The target was Transferase hexapeptide (Six repeat-containing protein) from Desulfopila aestuarii.

Target sequence: MADVEVRGAVIGLRSVIGAGTTINDSVLMGNDYYGTENNDGKRIPPGIGRNCHIEKAIIDKNVSIGDNCYVSPEGKTDGDFSLFCIRDGVIVIPKGTIIAAGTTL

Starting nanobody (VHH) binder, numbered sequentially along the chain: EVQLVESGGGLVQPGGSLRLSCTASGMTSSNNLMGWYRQAPGNQRELAATILGGGSTDYADSVKGRFTISRDKNTVYLQMNSLKPEDTAVYYCHLLELSARLGLQQYWGQGTQVTVSS

The two are predicted to dock like this:
Amino acid sequence: MADVEVRGAVIGLRSVIGAGTTINDSVLMGNDYYGTENNDGKRIPPGIGRNCHIEKAIIDKNVSIGDNCYVSPEGKTDGDFSLFCIRDGVIVIPKGTIIAAGTTL
Amino acid sequence: EVQLVESGGGLVQPGGSLRLSCTASGMTSSNNLMGWYRQAPGNQRELAATILGGGSTDYADSVKGRFTISRDKNTVYLQMNSLKPEDTAVYYCHLLELSARLGLQQYWGQGTQVTVSS
Repeated sequence: MADVEVRGAVIGLRSVIGAGTTINDSVLMGNDYYGTENNDGKRIPPGIGRNCHIEKAIIDKNVSIGDNCYVSPEGKTDGDFSLFCIRDGVIVIPKGTIIAAGTTL
Repeated sequence: EVQLVESGGGLVQPGGSLRLSCTASGMTSSNNLMGWYRQAPGNQRELAATILGGGSTDYADSVKGRFTISRDKNTVYLQMNSLKPEDTAVYYCHLLELSARLGLQQYWGQGTQVTVSS
């Protein structure tokens, strides 16, 4: 977790968080594994990439978020979206979701 | 005010079972996580099990397969089977609430003693 900035967050078991990432007002459920699981001979790390910004979020187990992602409920109303939902102003990312690098939610 | 009321601790022989319960009152957010932490004498408090409001669970490796966390709205349960002397600890109910306005808020119960001894 070197160079990770965390404010008002709880980080669950076996979490992997890339350098330069900021996490505010969020809950990370963590992972069943330490982010080194190969599913088909490739490295697909569950966890959060480098240089991300995450706020007001509940990130369920085994979520993969690539580098340079922005996760926030800002500018959205409550409801269901394809990769997440927003409940009472909190963005909730379901178990096992994969968010490609460079995504702004 | 949020209050957490725990019950179910006690003395049990190795191999035995106990069921802990904790009821939260005064909760203000549907975005919340409940769980159980434990602390043995001389050790730091450590997570045993957690459950998200949507049902996802997680367990410390030391209890996986033996403990089962479950939840009915604002009451959380920990079913502890195949108990070992190493499970001896004070078990604390834990609540996390997350809201857009107030951010993350934590609450702890008073703790209930579990002793596994012959």

All structures were generated by modelling, and the effects on binding were predicted from them rather than measured.

The first mutant combined L to Y at position 98 with A to N at position 100, both in the binder's CDR3, and was a large predicted loss for binding. In the parent, meaning the best design so far, L98 rested against target D25 and V90, and A100 against target G89. The mutant could not be placed reliably on the target. The larger side chains may have crowded this surface, but there were no dependable contacts to confirm it.

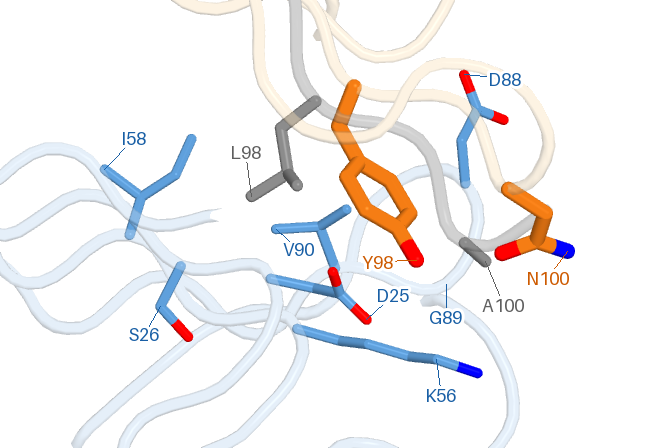
L to Y at position 98 and A to N at position 100, with old side chains gray, new ones orange and target residues, including D25, G89 and V90, blue. Here and below, any dashes link polar atoms that lie close in one sampled model; only those that persist from model to model count as bonds in the text.

With N to V at position 31 in CDR1 and A to Q at position 100, the predicted affinity fell. Binder N31 had hydrogen-bonded to both the backbone and the side chain of target R87 while lying against I58 and V90. Valine touched all three residues, but its side chain cannot form hydrogen bonds. Binder Q100 kept the contact with target G89 and added a backbone hydrogen bond to K56. The lost bonds to R87, and a lost salt bridge between binder D58 and target R14, may have outweighed this and other new contacts.

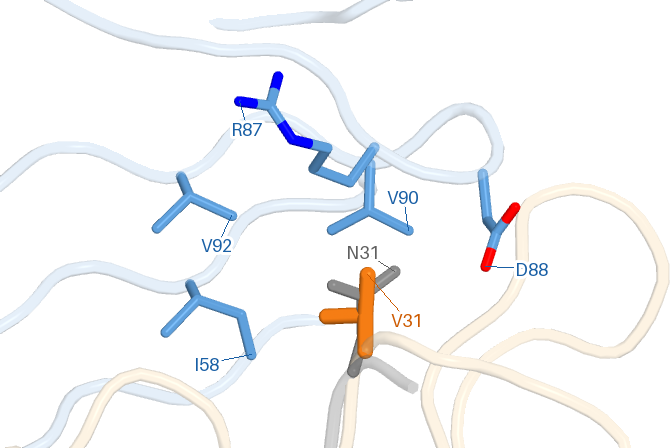
N to V at position 31, with target I58, R87 and V90.

When N to D at position 31 plus L to M at position 98 was set against the parent, the predicted advantage lay heavily with the parent. No trustworthy binding arrangement emerged. Aspartate would bring a negative charge near target D88, and methionine would put a more flexible chain against target V90, but neither substitution could be singled out as the cause.

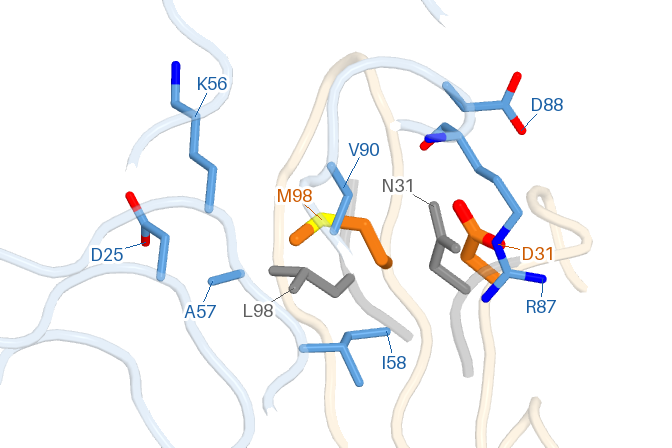
N to D at position 31 and L to M at position 98, overlaid on the parent's pose, with target D25, R87, D88 and V90.

The mutant with Y to E at position 59 in CDR2 and G to H at position 103 in CDR3 looked like a step backward in the predictions. Position 59 only grazed target L13 and R14 with either side chain. Binder H103 formed a hydrogen bond to target D25, which glycine had scarcely reached, and nearby CDR3 residues gained contacts with target K56. However, hydrogen bonds from binder S30 to target D88 and from binder N31 to target R87 disappeared, suggesting that the gains came at the expense of CDR1.

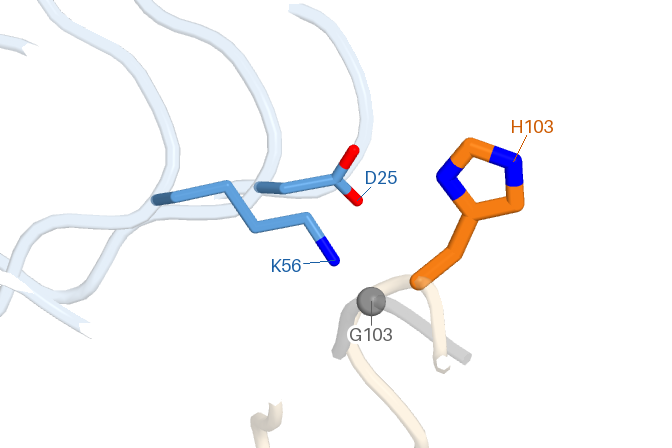
G to H at position 103, with target D25 and K56.

With S to M at position 30 in CDR1 and L to K at position 104 in CDR3, computed binding came out far weaker than for the parent. Binder S30 had hydrogen-bonded to target D88, and L104 had covered target G8, A9 and V10. The mutant's placement was uncertain, but removing a hydroxyl beside an acid and bringing a charge onto a nonpolar patch were both plausible costs.

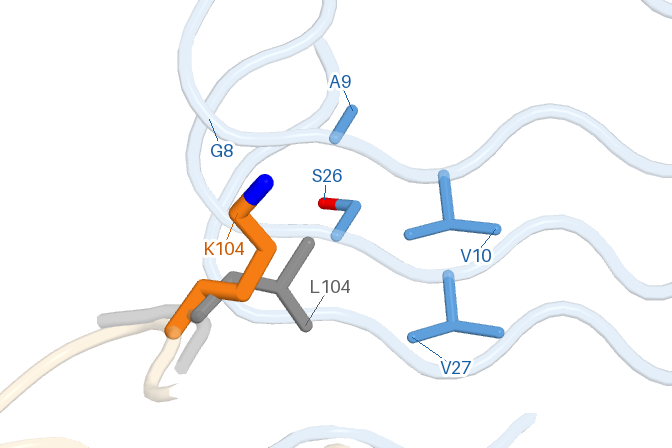
L to K at position 104, with target G8, A9 and V10.

The pairing of S to R at position 30 with T to W at position 50 in CDR2 was a predicted gain for binding. Arginine replaced serine's hydrogen bond to target D88 with a salt bridge and also leaned on target R87. Binder T50 had hardly reached target M29, whereas tryptophan spread across V10, G12 and M29. A broad ring probably suited this nonpolar surface, where glycine leaves room. Either substitution could have driven the gain, and both were carried into the new parent.

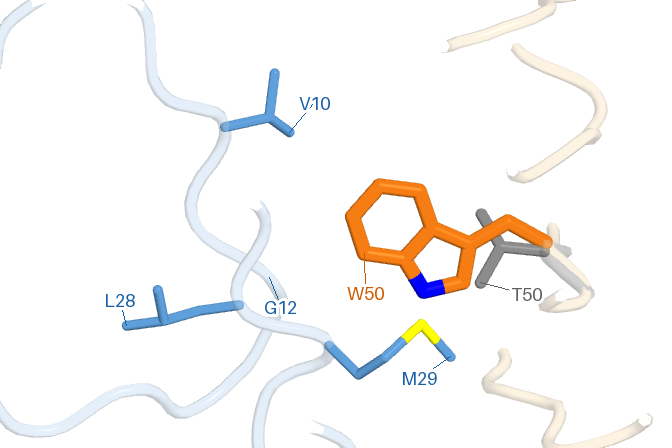
T to W at position 50, with target V10, G12 and M29.

With N to D at position 31 and L to V at position 104, the modelled affinity dropped. Binder D31 formed a salt bridge with target R87, but lacked asparagine's hydrogen bond to that residue's backbone and sat near the like charge of target D88. The shorter V104 touched target G8 and D25, giving up leucine's contacts with A9 and V10. The new charge pair apparently did not compensate for these changes.

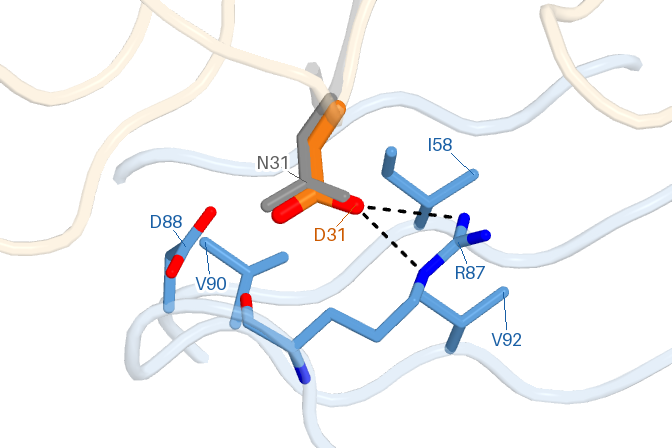
N to D at position 31, with target I58, R87, D88 and V90.

For L to V at position 52 plus S to R at position 56, both in CDR2, the comparison of predicted binding went strongly to the parent. Binder L52 had spanned target M29, I58 and D60, while valine reached only M29. Arginine turned serine's hydrogen bond to target D60 into a salt bridge, but also pressed against the positively charged target K95. Binder D58 lost its salt bridge with target R14 as well. Reduced packing and charge repulsion may both have contributed.

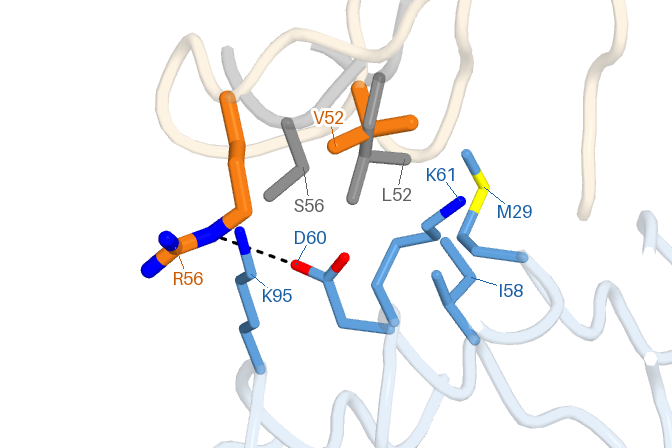
L to V at position 52 and S to R at position 56, with target M29, I58, D60 and K95.

The mutant carrying L to R at position 33 in CDR1 and S to P at position 56 looked like a large step backward in predicted binding. In the parent, L33 lay against target M29 and S56 hydrogen-bonded to target D60. Modelling gave no dependable complex for the mutant. Arginine may have been poorly tolerated on a nonpolar surface, while proline would remove the hydroxyl and constrain the CDR2 backbone.

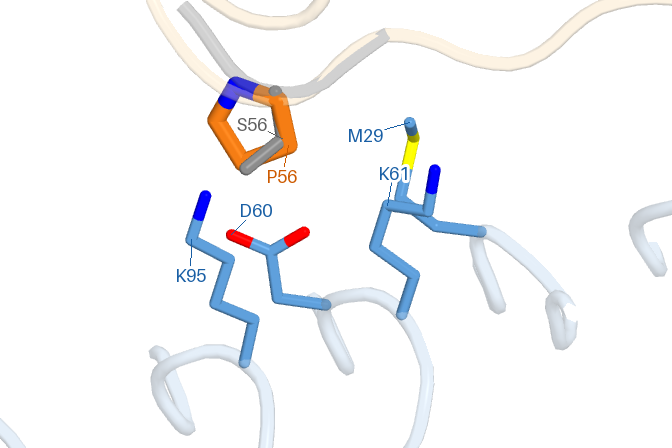
S to P at position 56, overlaid on the parent's pose, with target M29, D60 and K61.

With D to M at position 58 in CDR2 and S to T at position 99 in CDR3, predicted binding came out stronger than for the parent. Binder D58 had formed a salt bridge with target R14 but lay close to the acidic target D32. Methionine gave up that bridge, removed the repulsion and settled against target L13, M29, G30, N31, D32 and K61. Elsewhere, binder W50 gained a hydrogen bond to the backbone of target M29, and binder L104 reached target V27. Position 99 stayed at the margin, so methionine was the likelier contributor, although it was not tested alone. Both substitutions were retained.

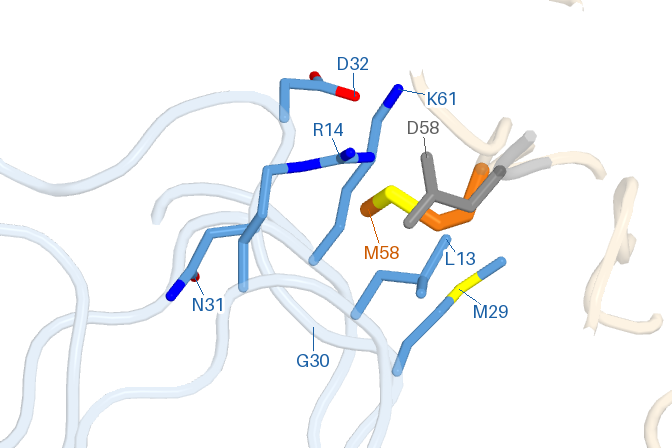
D to M at position 58, with target L13, R14, M29, D32 and K61.

Combining L to Q at position 33 with L to P at position 98 was a large loss for computed binding. In this parent, L33 only brushed target V27 and M29, while L98 sat against target D25, A57 and V90. The mutant had no reliable bound position. Proline may have distorted CDR3 while removing leucine's nonpolar surface, though a cost from the polar glutamine could not be excluded.

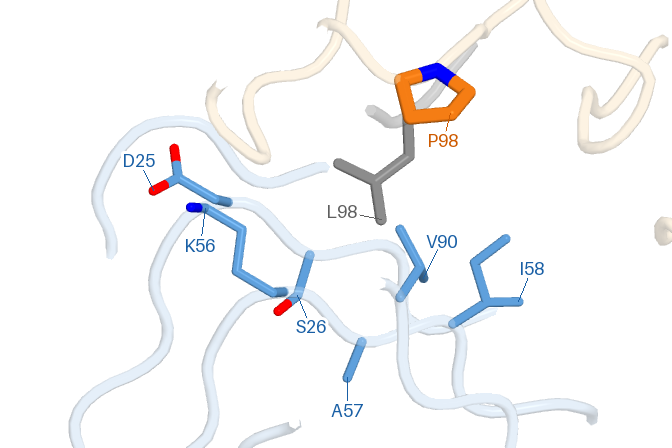
L to P at position 98, overlaid on the parent's pose, with target D25, A57 and V90.

With A to P at position 100 and L to F at position 104, the expected affinity fell. Proline kept alanine's contact with target G89 and added V90, but the backbone hydrogen bond to target K56 was lost. Phenylalanine still covered target G8, A9 and V10 but, unlike leucine, missed V27. The hydrogen bond from binder W50 to target M29 also disappeared. The more rigid residues seemed to fit this surface less well.

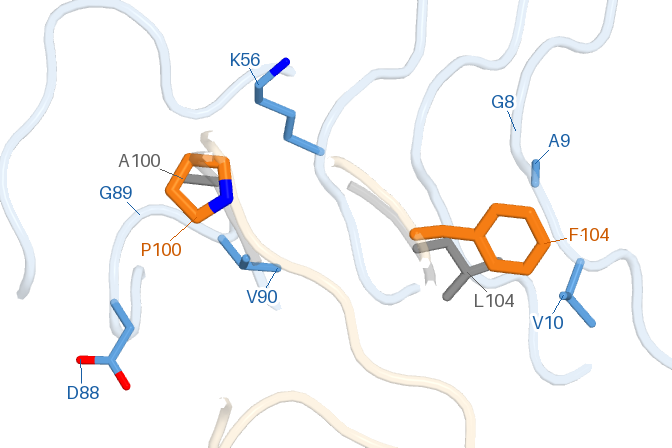
A to P at position 100 and L to F at position 104, with target G8, V10, K56 and G89.

Between the parent and the mutant with R to Q at position 30 and N to Q at position 31, the predicted advantage went to the parent. Binder Q30 barely reached target D88, with which arginine had formed a salt bridge. Binder Q31 rested on target R87 without asparagine's hydrogen bonds or its contacts with I58 and V90. Glutamine offers the same amide one carbon farther out, so reach probably mattered at position 31, as charge may have at position 30.

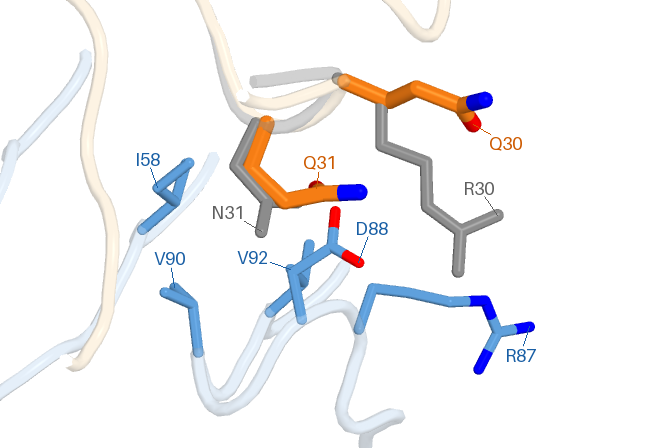
R to Q at position 30 and N to Q at position 31, with target R87, D88 and V90.

The mutant with S to Y at position 56 and G to R at position 103 looked like a major setback for modelled binding. Binder S56 had touched target M29 and hydrogen-bonded to D60, whereas G103 had only skimmed target D25. No convincing complex was obtained, so contacts could not explain the result. Both substitutions added considerable bulk, which may not have been accommodated.

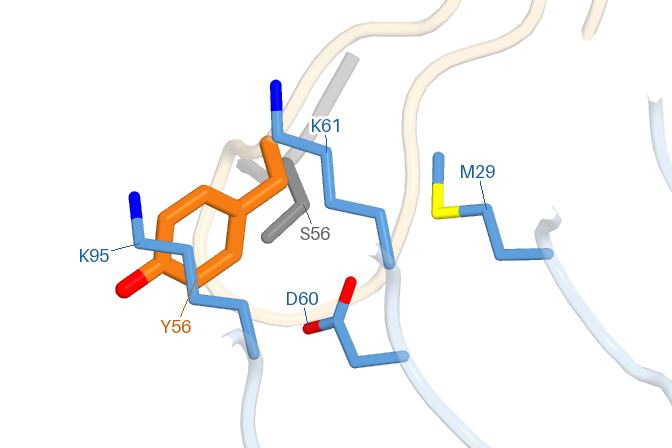
S to Y at position 56, overlaid on the parent's pose, with target M29, D60 and K95.

With Y to T at position 59 and L to Q at position 98, predicted binding came out much weaker than for the parent. Binder Y59 had bonded to target R14 through its own backbone, which threonine could in principle also do. Glutamine would put a polar amide where binder L98 had met target A57 and V90. That seemed the likelier cost, but the mutant's position on the target was too uncertain to tell.

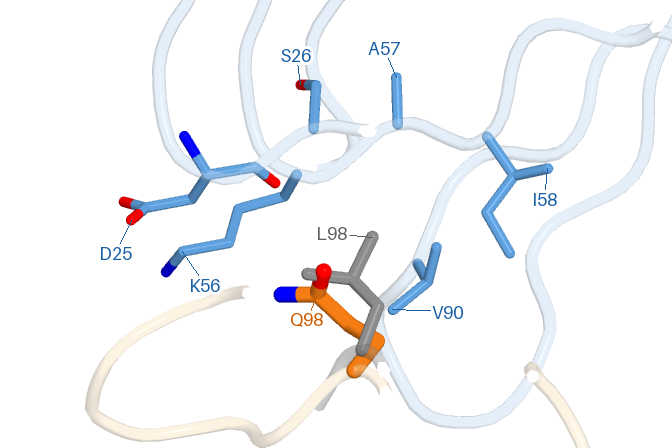
L to Q at position 98, overlaid on the parent's pose, with target D25, A57 and V90.

Together, L to Y at position 52 in CDR2 and L to M at position 96 in CDR3 were a gain for predicted binding. Tyrosine kept leucine's contacts with target M29, I58 and D60 and extended to V92. Methionine lay on target V10 and V27, as leucine had. The ring's longer reach offered a plausible explanation, although the substitutions were not separated. The gain came despite binder W50 losing its hydrogen bond to target M29 and binder M58 its contact with target D32. This mutant became the parent.

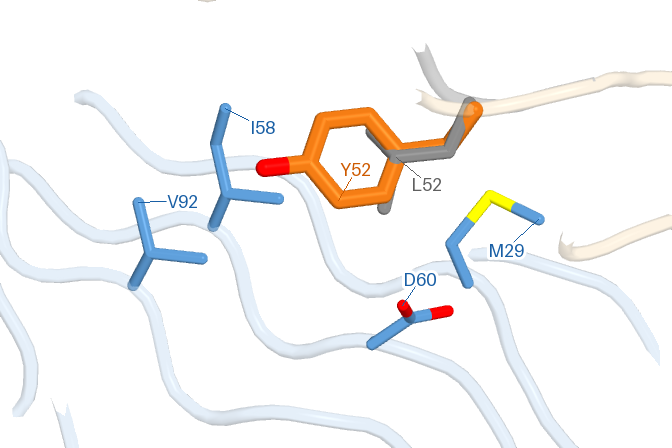
L to Y at position 52, with target M29, I58, D60 and V92.

With N to L at position 31 and L to A at position 102 in CDR3, the computed affinity declined. Binder L31 lay against target R87 and V90 but could not reproduce asparagine's hydrogen bond to the R87 backbone. Position 102 made no lasting contact with the target before or after. The missing bond was therefore the more likely cause, consistent with the other mutants at position 31, and the parent was kept.

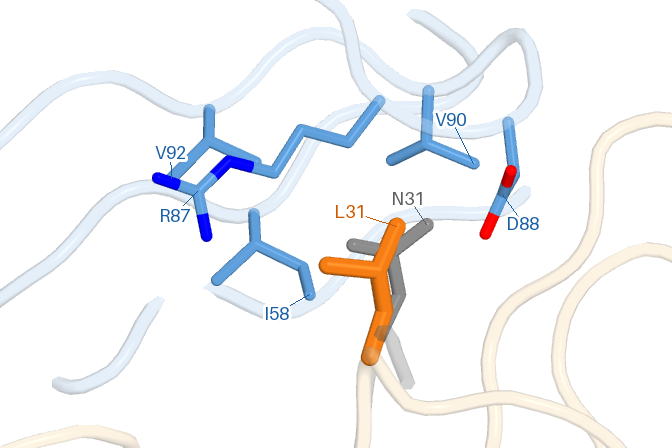
N to L at position 31, with target I58, R87 and V90.

The best design overall carried R30, W50, Y52, M58, M96 and T99 in place of the starting residues. It was predicted to bind far better than the starting design, and its interface was modelled with confidence.

Final sequence: EVQLVESGGGLVQPGGSLRLSCTASGMTSRNNLMGWYRQAPGNQRELAAWIYGGGSTMYADSVKGRFTISRDKNTVYLQMNSLKPEDTAVYYCHLMELTARLGLQQYWGQGTQVTVSS

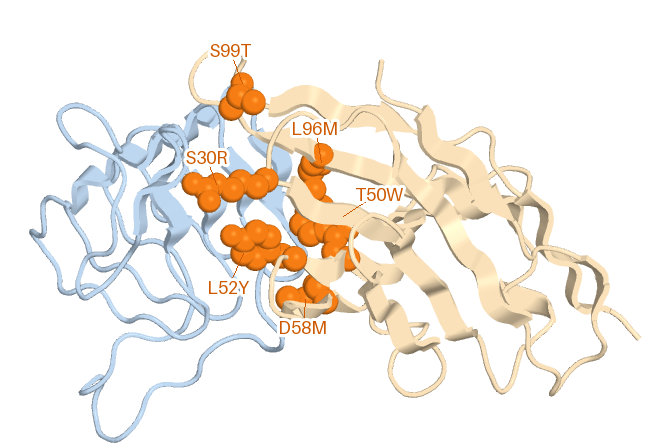
The whole final complex, with the target pale blue, the binder pale orange and side chains that differ from the start as orange spheres.

The predictions favored broad nonpolar coverage of the target around V10, V27, M29 and I58. The preferred binder had aromatic residues at positions 50 and 52 and an uncharged, flexible methionine at position 58, supported by L33 and M96. Leucine was favored at position 98, against target A57 and V90, and at position 104, against target G8 to V10 and V27. Around this surface, the favored polar contacts joined binder R30 to target D88, binder N31 to the backbone of target R87, and the small binder S56 to target D60. Binder D61 kept a salt bridge with target R14, and the binder backbone at positions 57, 59 and 100 bonded to target K61, R14 and K56, respectively.

Because substitutions came in pairs, the preference at each position remained an inference. Every mutant that replaced binder N31 or L104 was predicted to bind worse, and every one that replaced S56 or L98 far worse. The predictions also argued against proline at the loop positions tested, against charges on nonpolar patches, and against salt bridges that placed an acid near target D32 or D88, or a base near target K95.